The binder covers a proline-rich stretch of loops and short helical segments on the antibiotic biosynthesis monooxygenase of Mycolicibacterium bacteremicum. Much of this surface is nonpolar, with lysines and arginines alongside.

Target sequence: MSVTVLLELRFQPDAVDRAREVMGRALTDTRAFAGNVVTDVLIDEDDETHWIIYEVWESVDHDEAYRAFRAGEGKLTDLPPLLAAPPNKTRYTTSDV

Starting design, a three-helix minibinder of 63 residues: EEEFFETMREFVHSEETARRYIAWAYRYAEKHGMSPEEEREFIAEVIRVAIEILEAERRRAAQ

In silico complex, binder last:
Amino acid sequence: MSVTVLLELRFQPDAVDRAREVMGRALTDTRAFAGNVVTDVLIDEDDETHWIIYEVWESVDHDEAYRAFRAGEGKLTDLPPLLAAPPNKTRYTTSDV
Amino acid sequence: EEEFFETMREFVHSEETARRYIAWAYRYAEKHGMSPEEEREFIAEVIRVAIEILEAERRRAAQ
């Protein structure tokens, strides 16, 4: 059963252009990772430093395998220096309501 | 609280990012209304996790 992940990122005011570069490279790998159904970057129209990374994975196991990759060999070392706050990650299931 | 440590494990890789996460941990504790004792325990755990991550990163770099 697919799952949806929202990763909230808040960038420092002067880091947006660099964030686009870093995230563009990182998300190429994300979109290619086993089980990624879709990955989109949503940018708050009132605050360009506030992004939501919208991710759909084929299963919880696929999401967890991707997270393990990012905690180890796939760690994004260029991203944390650009952040103004800790990332916030929440996982959801889809409802037919 | 679990989400804080999940992202911490993904994003901490150096002493600099560990220090950022410790500073963020104080703000997180304030935002979530932790008592002084809860805050102390939370910060201690953040520091322990940061040390574990940095040791693991050092071992990877040595391979």

The structures, and the effect of each replacement inferred from them, are computed rather than measured. Each mutant is made from and compared with the reference, the best design so far.

What happens when the binder takes F11Y and V12H together? Predicted affinity is lower. In the reference, F11 on the first helix rests against target L79, P80 and P87, and the backbone of V12, in the following loop, hydrogen-bonds to target K75. The mutant cannot be placed reliably on the target. A tyrosine hydroxyl may suit that nonpolar patch poorly, but either replacement could be responsible.

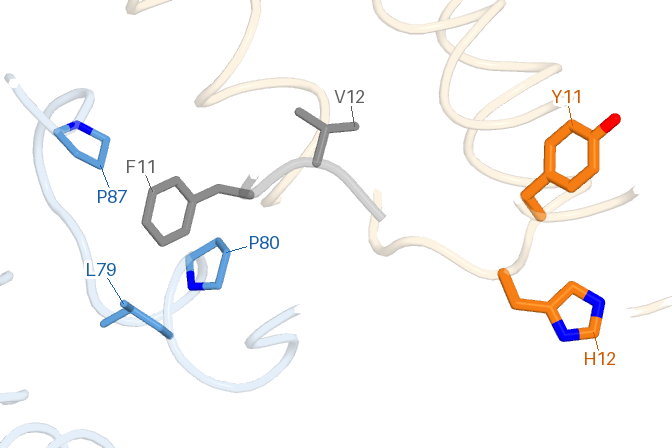
F11Y and V12H laid onto the earlier pose near target L79, P80 and P87, with old side chains gray, new ones orange and target residues blue. These views use one predicted model apiece and draw its polar contacts as dashes; a bond that most other predictions lack is treated as absent in the text.

How does the pair E10R and H13Y fare? This mutant is a poorer predicted binder. E10, on the first helix, forms a salt bridge with target K89, and loop residue H13 leans on target T77. Arginine would put a positive charge near the lysine, and tyrosine needs more room than histidine, though neither explanation can be checked because the mutant's position is uncertain.

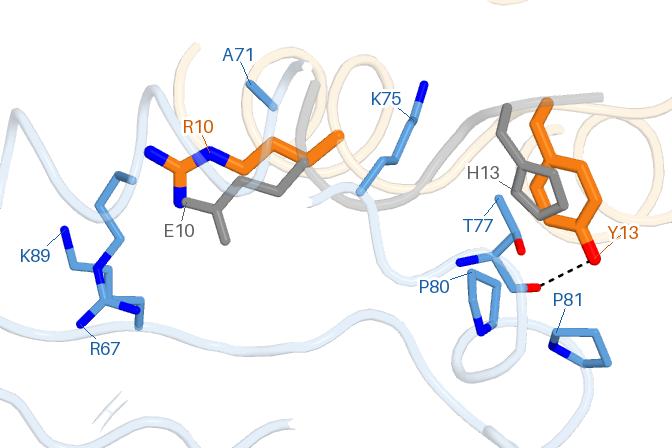
E10R and H13Y, with target residues including R67, K75, T77 and K89.

What does Y21H do on the second helix? Predicted affinity is about the same, and Y21 stays. The tyrosine lies against target P86, whereas histidine only grazes P87. Binder F11 gains contact with target L83, while T17 loses target P80 and W24 loses its hydrogen bond to the backbone of target A84. These shifts may roughly offset one another.

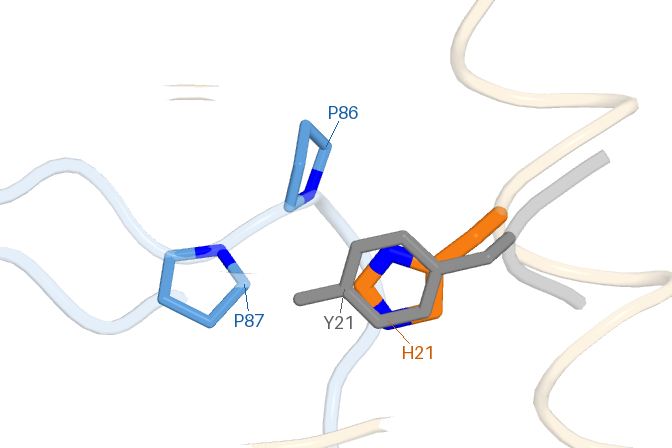
Y21H beside target P86 and P87.

What comes of combining E3Y with V12D? The combination is computed to be unfavorable. E3, early in the first helix, only brushes target N88 and K89, and V12 bonds to target K75 through its backbone. An aspartate might seem a good partner for that lysine, but a backbone contact does not mean the side chain points the same way. No dependable pose emerges, and the two effects cannot be separated.

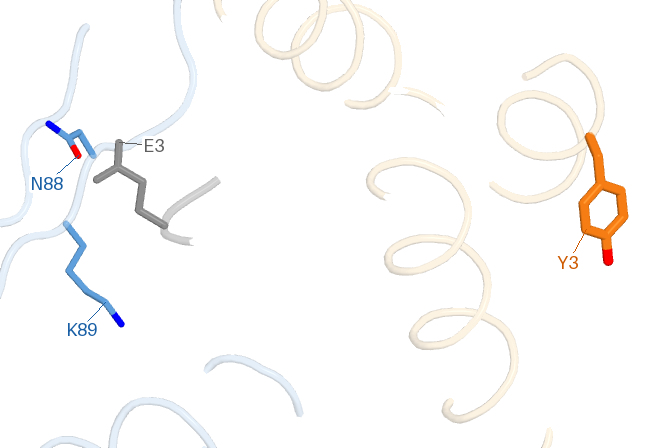
E3Y laid onto the earlier pose, near target N88 and K89.

How does the first helix respond to F4L? The mutant has lower predicted affinity. F4 sits against target P86, and with leucine there the binder finds no convincing placement. Aromatic faces stack well on proline rings, so this site may need more than a side chain that is simply hydrophobic.

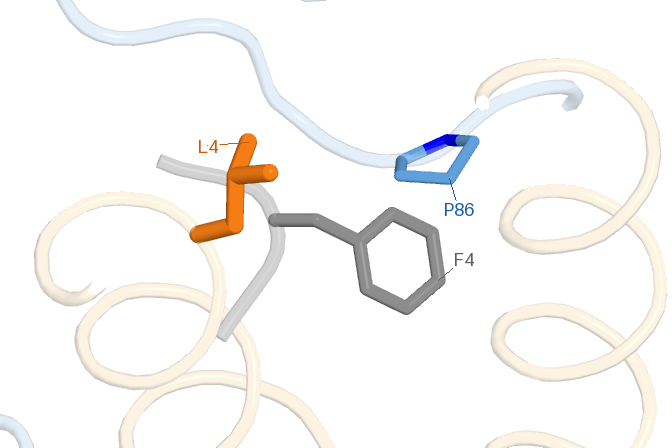
F4L next to target P86.

What is the effect of E10M, on the same helix? It gives a better predicted binder, which becomes the reference. The salt bridge to target K89 disappears, and methionine lies against target R67 and R70 instead. Arginine has a hydrocarbon stem beneath its charged tip, which plausibly suits a flexible nonpolar neighbor. The gain comes even though binder T17 loses contact with target P80, and R20 with target P81.

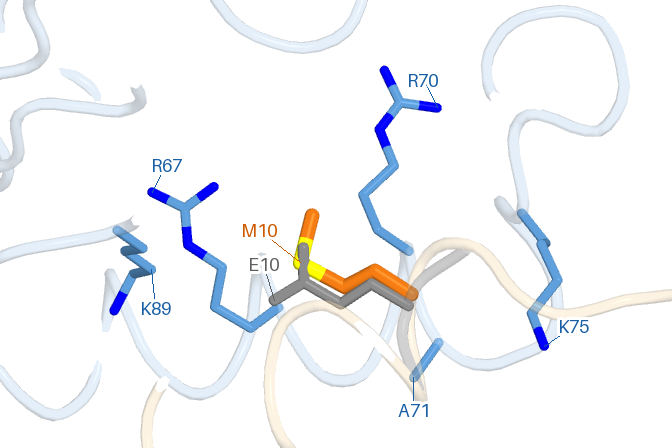
E10M among target R67, R70, A71, K75 and K89.

With M10 in place, what does W24R do? Predicted affinity is far lower. W24, on the second helix, spreads across target L83, A84, A85 and P86, and the arginine mutant has no trustworthy pose. A narrow, charged side chain probably cannot stand in for the broad indole ring on this nonpolar loop.

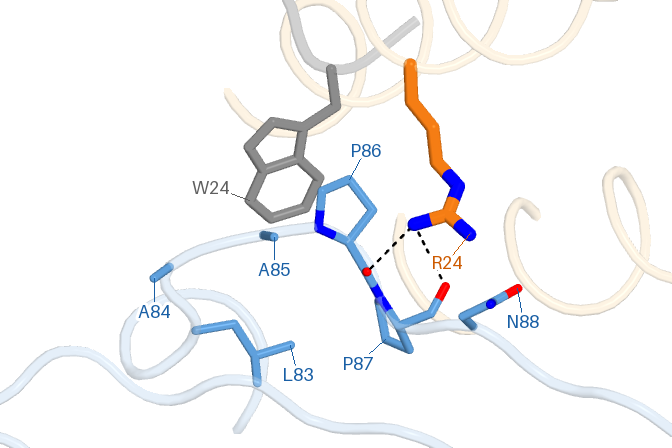
W24R along the target stretch from L83 to N88.

What about R27E together with I53V? The pair is computed to be favorable, and both replacements are carried forward. R27, on the second helix, only skims target A84 in the reference, and glutamate makes no lasting contact. On the third helix, isoleucine and valine alike just reach target K75. Elsewhere, binder R20 gains a hydrogen bond to the backbone of target P80, and R60 settles against target G72, close to the like charge of K75. The benefit may be indirect, and it cannot be assigned to either replacement alone.

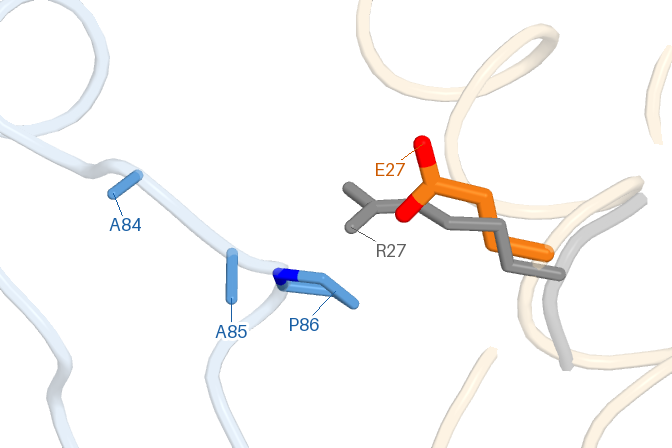
R27E near target A84, A85 and P86.

Does the charge reversal E30R make a difference? Predicted affinity is essentially unchanged, so the reference keeps E30. Neither side chain at this second-helix position steadily touches the target, which fits the neutral result.

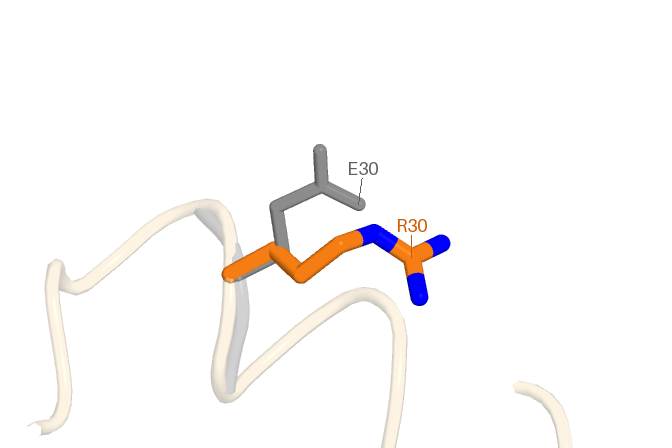
E30R, with no target residue close enough to be drawn.

How does S14D, in the loop between the first two helices, turn out? Predicted affinity is higher, and D14 joins the reference. Neither serine nor aspartate holds a contact with the target, so the contacts do not explain the gain. Aspartate often stabilizes the start of a helix, but that is only a possibility here.

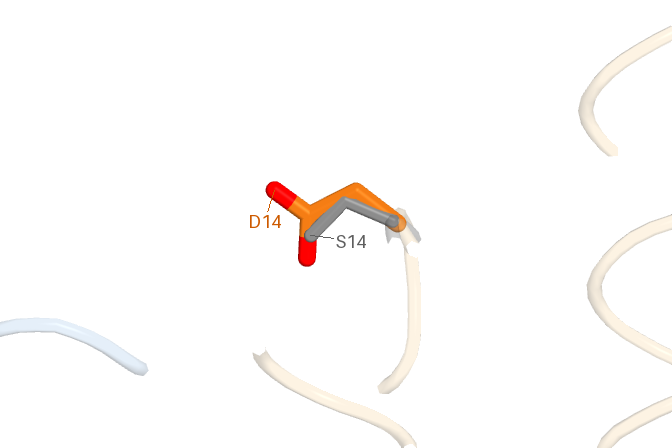
S14D, with no target residue within drawing range.

What follows from T7E on the first helix? The mutant is a far poorer predicted binder. Glutamate keeps threonine's contact with target P87 and adds a hydrogen bond to the backbone of target K89, while binder E6 stops resting against that lysine. A longer, charged side chain may be costly to fit here, though these small shifts hardly account for so large a drop.

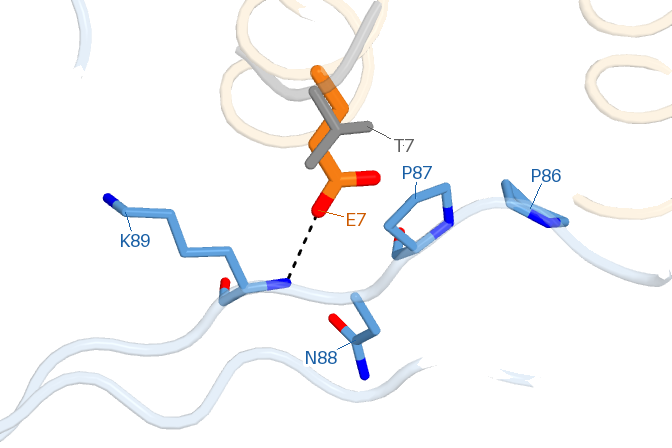
T7E beside target P86, P87, N88 and K89.

And V53Y, on the third helix? It is computed to be strongly unfavorable. Valine lightly touches target K75, while tyrosine has no stable target contact. Binder E57 loses both its packing and its salt bridge with K75, and R60 leaves target G72. This suggests that the bulky ring disturbs how the third helix meets the target.

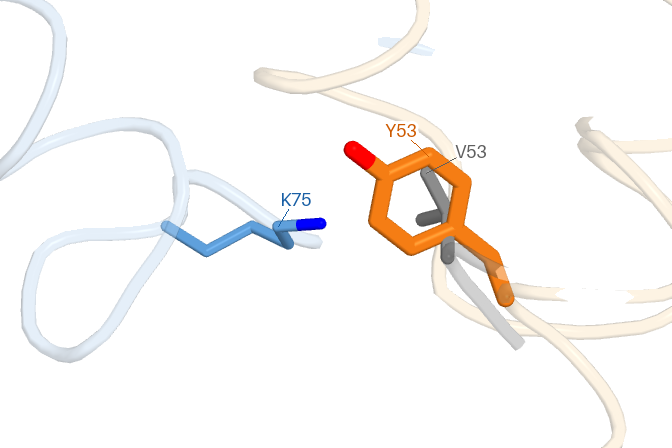
V53Y near target K75.

What happens with the nonpolar replacement W24I? Predicted affinity is much lower. Tryptophan covers target L83 through P86, but the isoleucine mutant cannot be positioned with confidence. Taken with W24R, this suggests that the size and flat shape of the ring matter, beyond its nonpolar character.

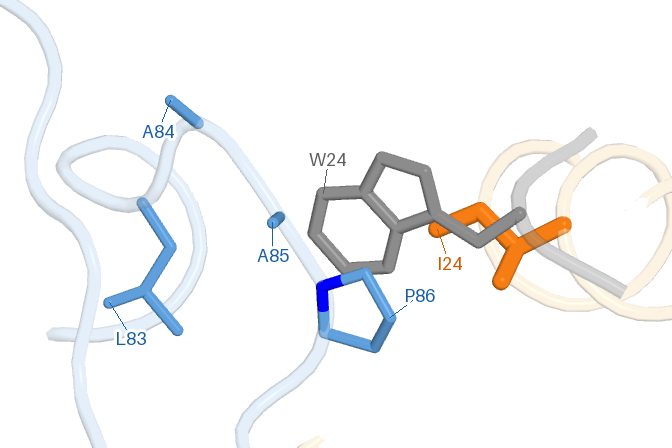
W24I with target L83, A84, A85 and P86.

How do E6F and E57R behave together? They make a much poorer predicted binder. In the reference, E6 on the first helix forms a salt bridge with target K89, and E57 on the third forms one with target K75. Phenylalanine lies against target R67 and K89 but cannot pair with their charges, and arginine only grazes K75 and T77. Binder R60 also loses target G72, although the backbone of M10 gains a hydrogen bond to K75. The lost salt bridges are a likely cause, with the share of each unknown.

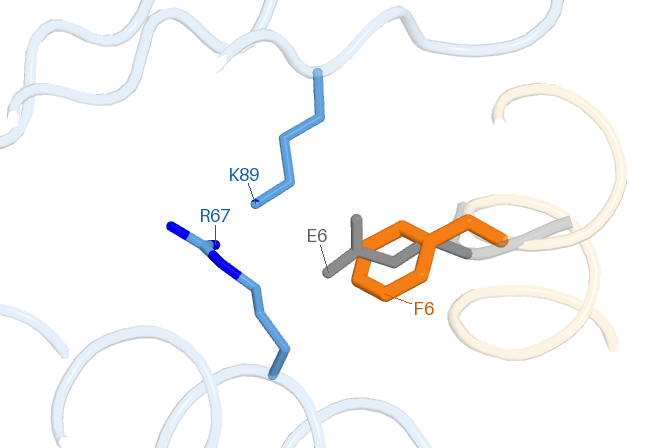
E6F near target R67 and K89.

What does M10L change? Predicted affinity stays about level, and methionine is retained. Leucine meets target R67 and R70, as methionine does, and also reaches A71. The position appears to accept either nonpolar side chain, with no clear reward for the extra contact.

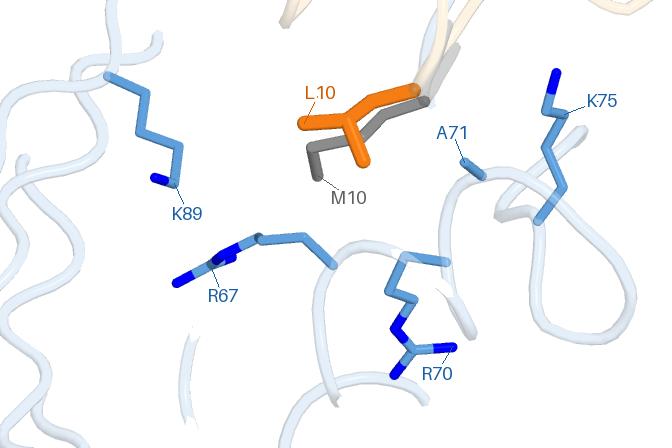
M10L among target R67, R70, A71, K75 and K89.

What results from F4I with R9A, both on the first helix? This pair is computed to be highly unfavorable. Isoleucine does not keep the contact F4 makes with target P86. Alanine only brushes target A71 and K75, without the backbone hydrogen bond that R9 makes to K75. Binder E6 and E57 also lose their packing against the target lysines, and R20 loses its bond to target P80. The result agrees with F4L in pointing to a ring at position 4, but R9A may contribute too.

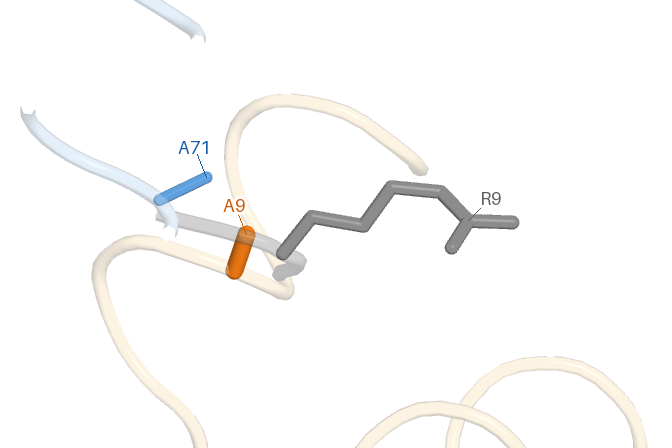
R9A beside target A71.

The best design overall carries E10M, S14D, R27E and I53V. It is a far better predicted binder than the starting design, and its interface is modelled with moderate confidence.

Final sequence: EEEFFETMRMFVHDEETARRYIAWAYEYAEKHGMSPEEEREFIAEVIRVAIEVLEAERRRAAQ

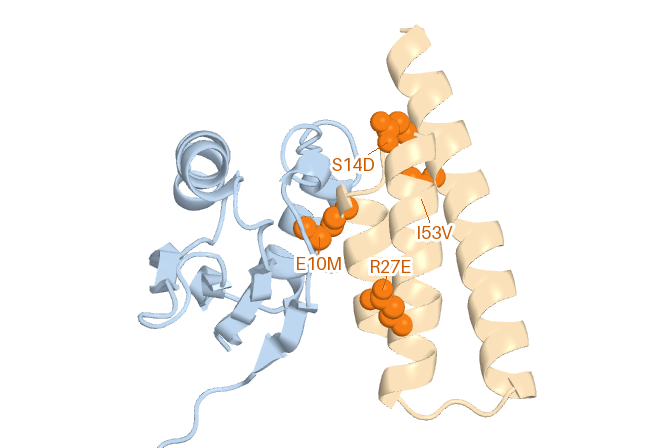
The whole final complex, with the target pale blue, the binder pale orange and side chains that differ from the start as orange spheres.

What, then, does this target want from a binder? The predictions favor aromatic rings over its proline-rich surface, most clearly binder W24 across target L83 to P86 and F4 against P86. Binder F11 covers target L79, P80 and P87, though it is changed only as part of a pair, while position 21 tolerates histidine as well as tyrosine. At binder position 10, methionine or leucine against target R67 and R70 is preferred to a salt-bridging glutamate.

Around this core, the predictions favor keeping acidic E6 and E57 opposite target K89 and K75, a small threonine at position 7 and a compact side chain at 53. The best design also retains backbone hydrogen bonds from binder R9 and V12 to target K75, and bonds from R20 to the target backbone at P80 and L83. Binder D14 and the E27 and V53 pair are favored despite making little or no contact. The changes to avoid are trading the rings at 4 and 24 for nonaromatic side chains, putting glutamate at 7 or tyrosine at 53, and removing both acidic partners of the target's lysines.